Target, a class IV aminotransferase from Megasphaera: TMSIFYEIEFAKYILPYLFCNMQGQLTEGAVSNLFFIKNGRLYTPPVEAGLLPGIIRSYLCQCYDVIEKPLYPEDIRTFDECFLTNSLMGLMPVRRFGTVAFPVSSETQTAALFRRYEADKSLPFPLSIRRAGERPGRPCPSR

Starting minibinder, 92 residues: SLLELLEKNGYKPLNNHEFDDEEGKSEEDREFQREMYRRLARFVMVVLAQLAGIKDPKEIEKMMEPYLQREMNNLEDYQKLIDEFIEKLKNQ

Predicted complex (target, then binder):
């Protein structure tokens, strides 16, 4: 209804509602998958935590050495960068989670991943459709 | 409300739309910021249109097109664009 618009007025802010499972573990955003970066390594909640893995999450897990492990709200402050993924935005850096702030700039690792994903997306076929049961045959871009 | 329900179920808001709180950014940073605002605005406008009951993706794209051509250099530009889009939806 139209009354929902002023609550969605945090549409400027609402993108990344994070879900926790019954064990208090971070899983995903409302319409996006969640990633963190620490010391050059990618981290994301495991599918077993109760999330729906999207295409970009699959791409990242196939192209990079992503650590899938249970993550908790108190862990957020230990990471260097945070971003969300979905097909409409691509990779979207997170500036703040509660009181925790993350850098957002063209020099961040998130920005580099964003550019690499956008370049790979223009390829003639998606990585995830190569064949049943096979990892993608296309090598990930070199750094 | 939807936000209250989400918060009661353990969801926590993030604020990833504030890209411009530092002076002296390089042109590369400004261009990255503009691209992030563009993508955020596109996503937000799609969600708002769907909540307003517009289901046809082609109709949504046509509604967004004039807004997506506008340059957004800062949070104020982004907020103004979104507010104008919301007003357009209210007048449908």
């Amino acid at each position: 209804t139209m009354s929902i618009f002023y609550e969605i007025e945090f549409a400027k802010y609402i993108l990344p509602y994070l879900f926790c499972n019954m064990q208090g573990q971070l899983t995903e955003g409302a319409v996006s998958n969640l990633f963190f970066i620490k010391n050059g390594r990618l981290y994301t909640p495991p599918v077993e935590a109760g999330l729906l893995p999207g295409i970009i999450r699959s791409y990242l897990c196939q192209c990079y050495d992503v650590i899938e492990k249970p993550l908790y709200p108190e862990d957020i402050r230990t990471f260097d960068e945070c971003f969300l993924t979905n097909s409409l935005m691509g990779l979207m850096p997170v500036r703040r989670f509660g009181t925790v702030a993350f850098p957002v700039s063209s020099e961040t690792q998130t920005a580099a991943l964003f550019r690499r994903y956008e370049a790979d997306k223009s390829l003639p076929f998606p990585l995830s459709i190569r064949r049943a049961g096979e990892r993608p045959g296309r090598p990930c871009p070199s750094r | 409300s939807l936000l209250e329900l989400l918060e009661k179920n353990g969801y926590k808001p993030l604020n990833n739309h504030e890209f411009d709180d530092e002076e002296g950014k390089s042109e590369e940073d400004r261009e990255f910021q503009r691209e992030m605002y563009r993508r955020l605005a596109r996503f937000v406008m799609v969600v708002l249109a769907q909540l307003a009951g517009i289901k046809d993706p082609k109709e949504i794209e046509k509604m967004m097109e004039p807004y997506l051509q506008r340059e957004m250099n800062n949070l104020e530009d982004y907020q103004k664009l979104i507010d104008e889009f919301i007003e357009k939806l209210k007048n449908q």

The site combines the target's strands around Leu18 and Arg96, a hydrophobic patch including Met92, Pro93 and Phe114, and the helix bearing Ile8. The starting binder meets them mainly with its first two helices and the strand and loops between them. All structures and effects described here come from a predictive model, not from measurement, and real binding may differ.

The mutant N15G/H17I/F32Y/V47H is predicted to improve binding and becomes the best design so far. Binder Ile17 reaches target Leu84 and Met92, where histidine only grazed Lys12, and binder His47 finds target Val31. Tyr32 keeps the phenylalanine's partners, while backbone hydrogen bonds to target Arg96 and Leu18 disappear. The added nonpolar packing may outweigh these losses, though no mutation is isolated.

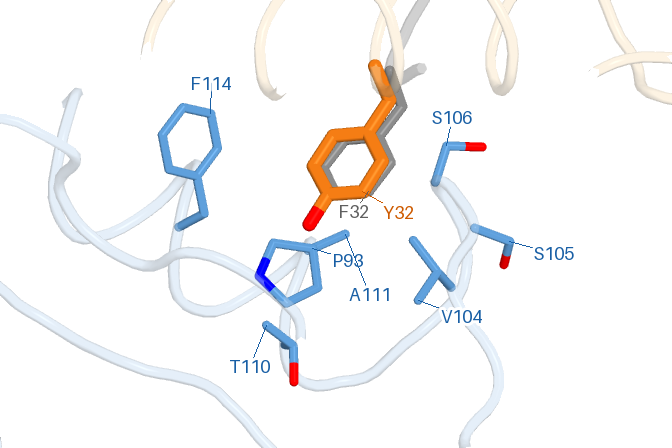
F32Y beside target Pro93, Ser105, Ser106 and Ala111, with the old side chain gray, the new orange and target residues blue. Each close-up shows one of several predicted models, with close polar atoms joined by dashes; the description keeps to bonds found in a majority of the models.

L6F/I17M/D29G/L48I ranks far lower and is dropped. The mutant cannot be placed reliably on the target. Binder Asp29 had hydrogen-bonded to target Ser106, and glycine removes that side chain while probably loosening the helix. The other mutations all alter packing residues, so the cause stays open.

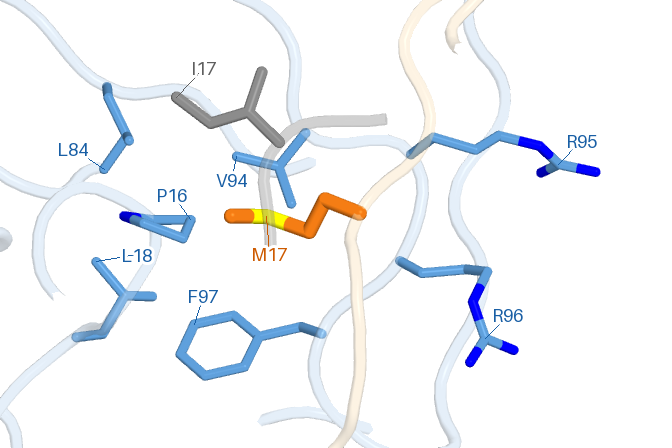
I17M, laid onto the earlier design's pose, near target Pro16, Leu18 and Leu84.

Y11F/D29P is predicted to be very damaging and is discarded. Again no reliable complex emerges. Binder Tyr11 had rested on target Phe19, which phenylalanine could also do. Suspicion therefore falls on Pro29, which cannot reproduce the bonds to target Ser106 and may distort the helix.

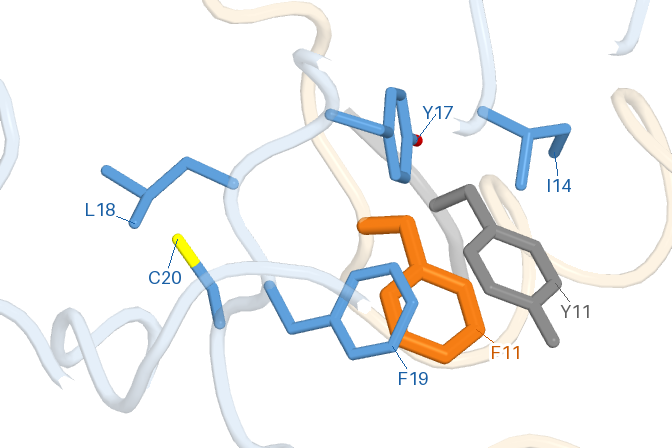
Y11F near target Tyr17, Leu18 and Phe19.

G15Y/E18Y ranks about level and is not kept. Binder position 15 stays marginal, Tyr18 gives up glutamate's salt bridge to target Arg96 and backbone bond to Arg95, and binder His47 leaves target Val31. The contacts do not explain why these losses cost so little.

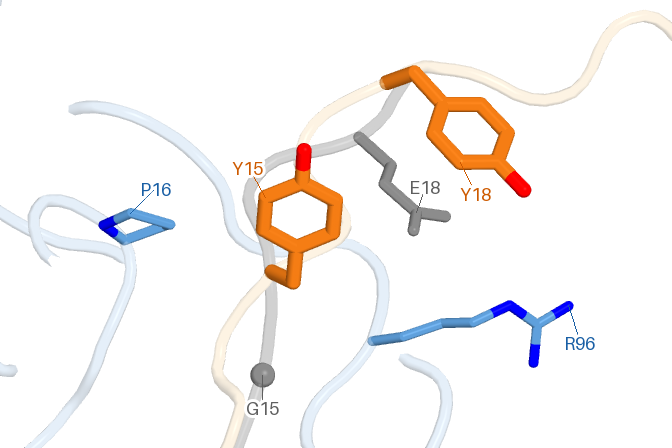
G15Y/E18Y near target Pro16 and Arg96, with the old binder laid onto the new pose.

E35M/L51Q is expected to hurt badly and is rejected. Binder Met35 still lies against target Phe114, but position 51 moves from target Ala11 to Glu7, and binder His47 loses Val31. A long polar side chain may suit position 51 poorly, although the methionine could equally be responsible.

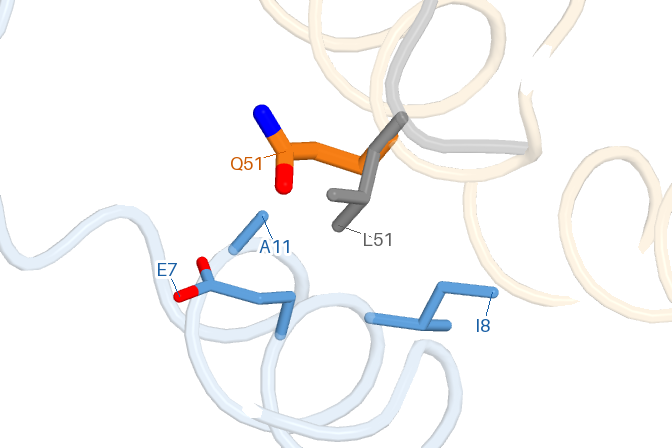
L51Q beside target Glu7, Ile8 and Ala11.

N9R/L14V is predicted to be advantageous and is carried forward. Binder Val14 keeps target Leu18 and Phe97, adds Phe19, Cys20, Leu26 and Pro73, and forms a backbone hydrogen bond with Leu18. Valine's branched side chain favors strands, which plausibly helps this pairing. Binder Arg9, like the asparagine, has no persistent partner here, while binder Glu22 gains a salt bridge to target Arg95.

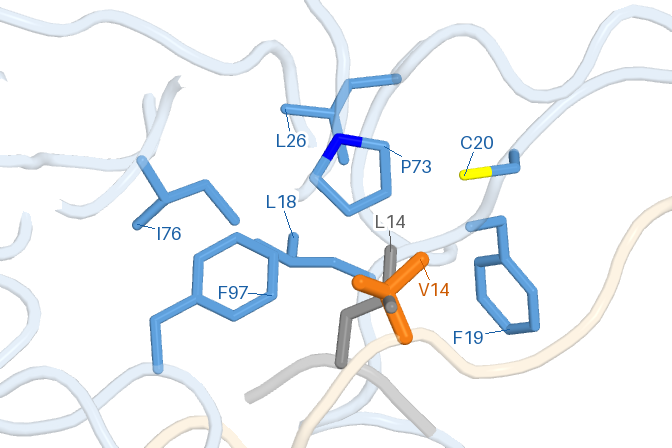
L14V among target Leu18, Phe19, Cys20, Leu26, Pro73 and Phe97.

L6Y/Y11L ranks far higher and becomes the best design so far. Both binder positions retain target Phe19. Tyr6 adds a hydrogen bond to the backbone of target Val31, which leucine's side chain cannot make. Leu11 exchanges a bond to target Gly50 for packing against Asn21 and Thr27, and binder Val14 slips off Phe19. The swap may put the hydroxyl where it is more useful, but the mutations share the credit.

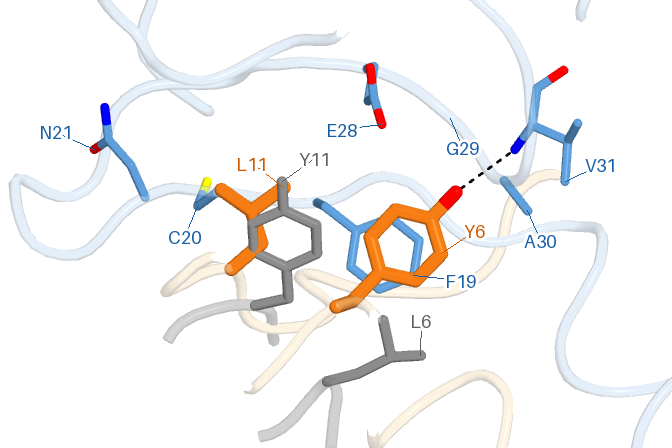
L6Y/Y11L near target Phe19, Asn21 and Val31.

E18D/A52S is predicted to impair binding and is dropped. Binder Asp18 preserves the backbone bonds to target Arg95 and Arg96 and the salt bridge to Arg96. Ser52, like alanine, only brushes target Ile4 and Ile8. Binder Asp20 loses target Val104, perhaps through a loop shift, but the contacts explain little.

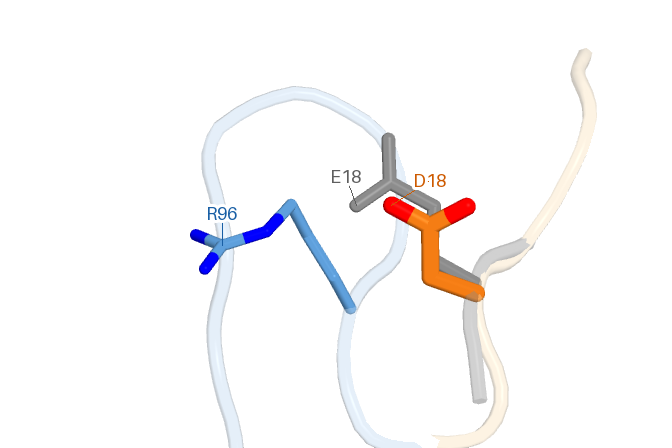
E18D beside target Arg96.

Y6F/R9K/L11W/K12R ranks lower and is set aside. In the best design so far, binder Arg9 now forms a salt bridge with target Glu28 and lies against Leu52; lysine keeps only its bond to the Gly50 backbone. Binder Phe6 loses the bond to target Val31, and Arg12 maintains backbone pairing with target Cys20. Trp11 touches more of the target than leucine, yet this apparently fails to offset the lost polar interactions.

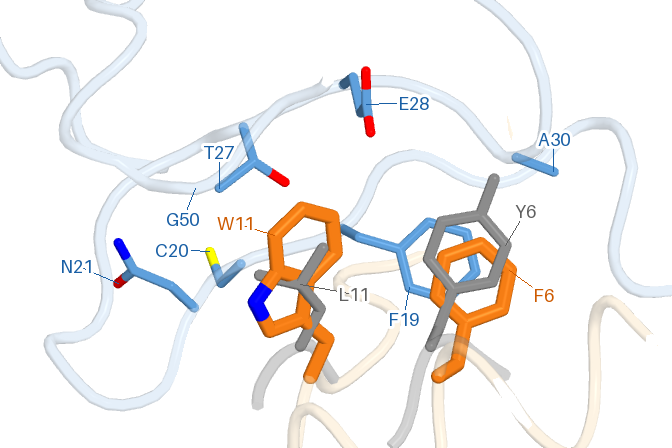
Y6F/L11W near target Phe19, Asn21, Glu28 and Ala30.

L2I/Y6F/K12R/P13E is predicted to impair binding severely and is rejected. Binder Ile2 loses target Ile14, Phe6 again lacks the Val31 bond, and Glu13 keeps target Phe19 but gives up proline's contact with Tyr17. The binder's loop also loses its Val104 contact and the salt bridge from Glu22 to Arg95. Both mutants containing Y6F fare worse, suggesting that the hydroxyl matters, although they also share K12R.

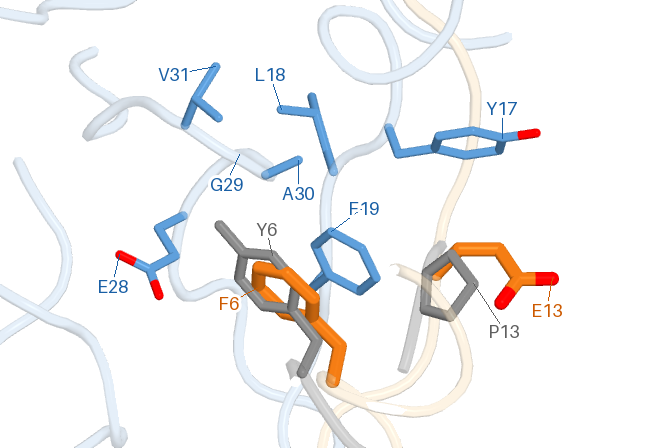
Y6F/P13E near target Tyr17, Phe19, Ala30 and Val31.

N16Q/L51A is expected to help, and both mutations are kept. Binder Gln16 retains target Tyr17, adds Pro16 and hydrogen-bonds to the Tyr13 backbone, probably thanks to its extra methylene. Ala51 settles against target Glu7, where leucine had by now only skimmed the helix. Binder Leu48 gains target Ala11 and Lys12, consistent with a closer approach, and binder Val14 recovers Phe19.

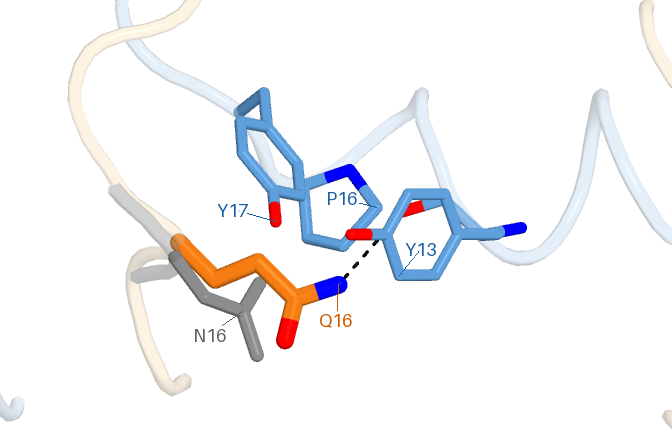
N16Q beside target Tyr13, Pro16 and Tyr17.

G15K/E22D/L48V/I86A ranks far lower and is discarded. Binder Gly15 has by now formed a backbone bond with target Leu18, which lysine loses while touching Phe97. The shorter Asp22 no longer reaches target Arg95. Val48 trades target Ile8, Ala11 and Lys12 for Glu7, and Ala86 also loses Lys12. With binder Gln16's bond to Tyr13 gone too, the damage may be spread across the interface.

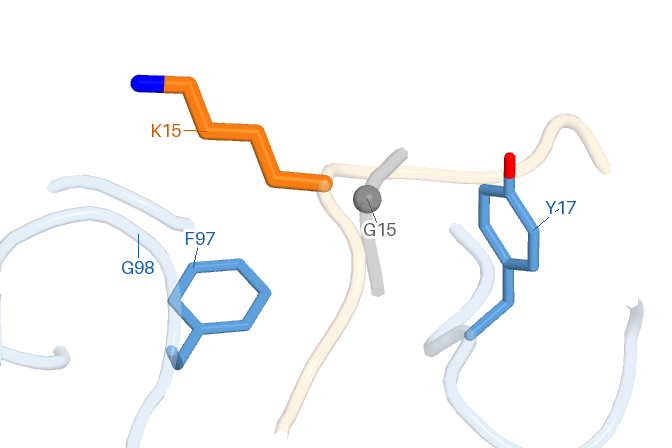
G15K near target Tyr17, Phe97 and Gly98.

L5A/E23A is predicted to be tolerated, with no advantage, and is not adopted. Neither binder position holds the target before or after, which likely explains the indifference. New salt bridges from binder Asp21 to target Arg95 and Arg96 bring no evident gain.

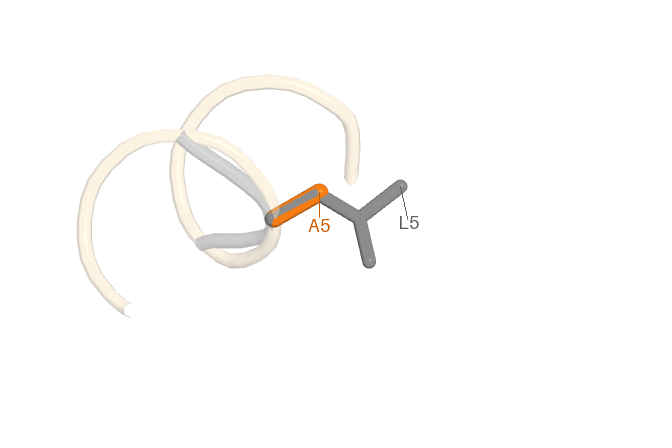
L5A, with no target residue close enough to be drawn.

M36N/R38V ranks about the same, so the best design so far stands. Binder Asn36 keeps target Met92 and Pro93 but loses Phe114, and position 38 stays out of steady contact. Methionine's reach to Phe114 seems dispensable, perhaps because binder Glu35 and Arg39 also cover that ring.

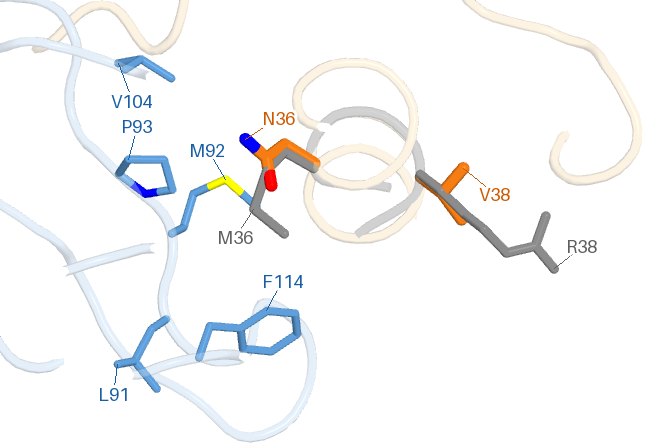
M36N/R38V, shown with target Met92, Pro93 and Phe114.

I17V/M36N is expected to make little difference and is not kept. Asn36 behaves as before. Binder Val17 preserves the backbone bond to target Pro16 and packing against Pro16, Leu18, Val94 and Phe97, but falls short of Leu84. Binder Phe19 picks up Leu84, possibly compensating.

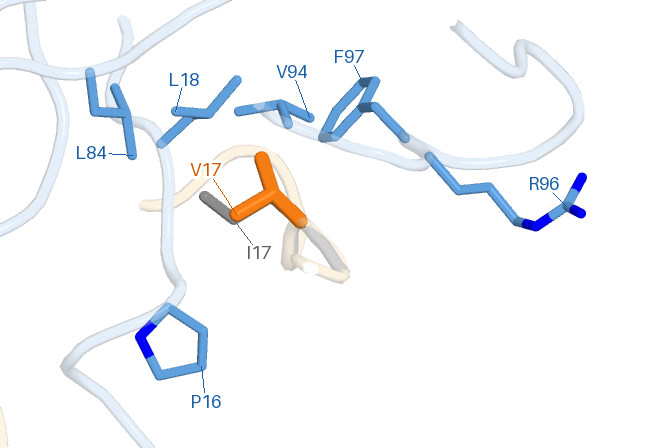
I17V among target Pro16, Leu18, Leu84, Val94 and Phe97.

V14A/A52G is predicted to be roughly neutral and is left behind. Binder Ala14 loses target Pro73 and Phe97 but still pairs with Leu18 and touches Phe19 and Cys20, while Gly52 loosens from target Ile8. At this stage, backbone pairing appears to matter more at position 14 than valine's branching or bulk.

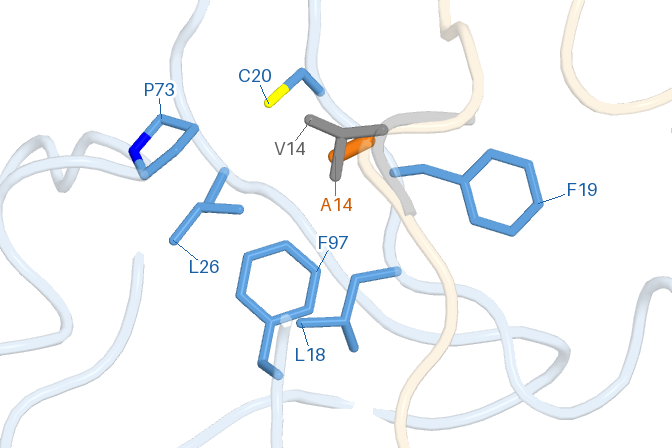
V14A near target Leu18, Cys20, Pro73 and Phe97.

F19Q/Y32Q is predicted to be highly damaging and is rejected. No trustworthy bound arrangement is found. Binder Phe19 had covered target Met92, and Tyr32 had lain across target Pro93, Ser105, Ser106 and Ala111. Flexible, polar glutamines probably cannot replace these rings on a largely nonpolar surface, though their separate effects are unknown.

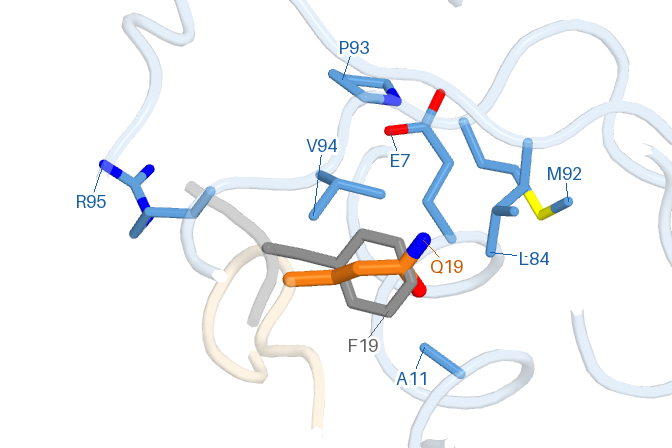
F19Q near target Leu84, Met92 and Pro93.

The best design overall carries L6Y/N9R/Y11L/L14V/N15G/N16Q/H17I/F32Y/V47H/L51A and ranks far higher than the start.

Its sequence: SLLELYEKRGLKPVGQIEFDDEEGKSEEDREYQREMYRRLARFVMVHLAQAAGIKDPKEIEKMMEPYLQREMNNLEDYQKLIDEFIEKLKNQ

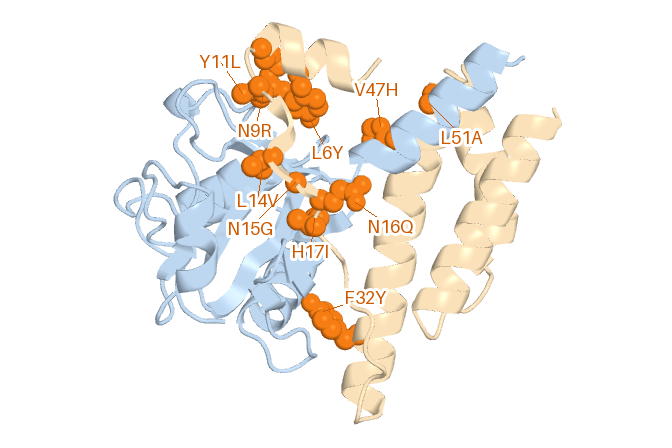
The whole final complex, with the target pale blue, the binder pale orange and side chains that differ from the start as orange spheres.

The predictions favor a binder whose backbone, from positions 12 to 18, pairs with target Cys20, Leu18, Pro16, Arg95 and Arg96. Along this stretch they favor valine or alanine at 14, glutamine at 16 and isoleucine or valine at 17. Just before it, the preferred combination is Tyr6 bonding to target Val31, Arg9 pairing with Glu28 and Leu11 resting on Phe19. Elsewhere they favor aromatic rings at binder positions 19 and 32 over target Met92 and Pro93, Asp29 against Ser106, an acidic loop facing Arg95 and Arg96, and sizeable aliphatic residues at 48 and 86 against Ile8 and Lys12, with a small one at 51.

Binder positions 5, 23, 36 and 38 appear permissive. The changes to avoid, each judged only alongside other mutations, are removing the Tyr6 hydroxyl, placing glycine or proline at 29, replacing both aromatic rings with glutamine, shortening residues 22, 48 and 86, and combining Met35 with Gln51.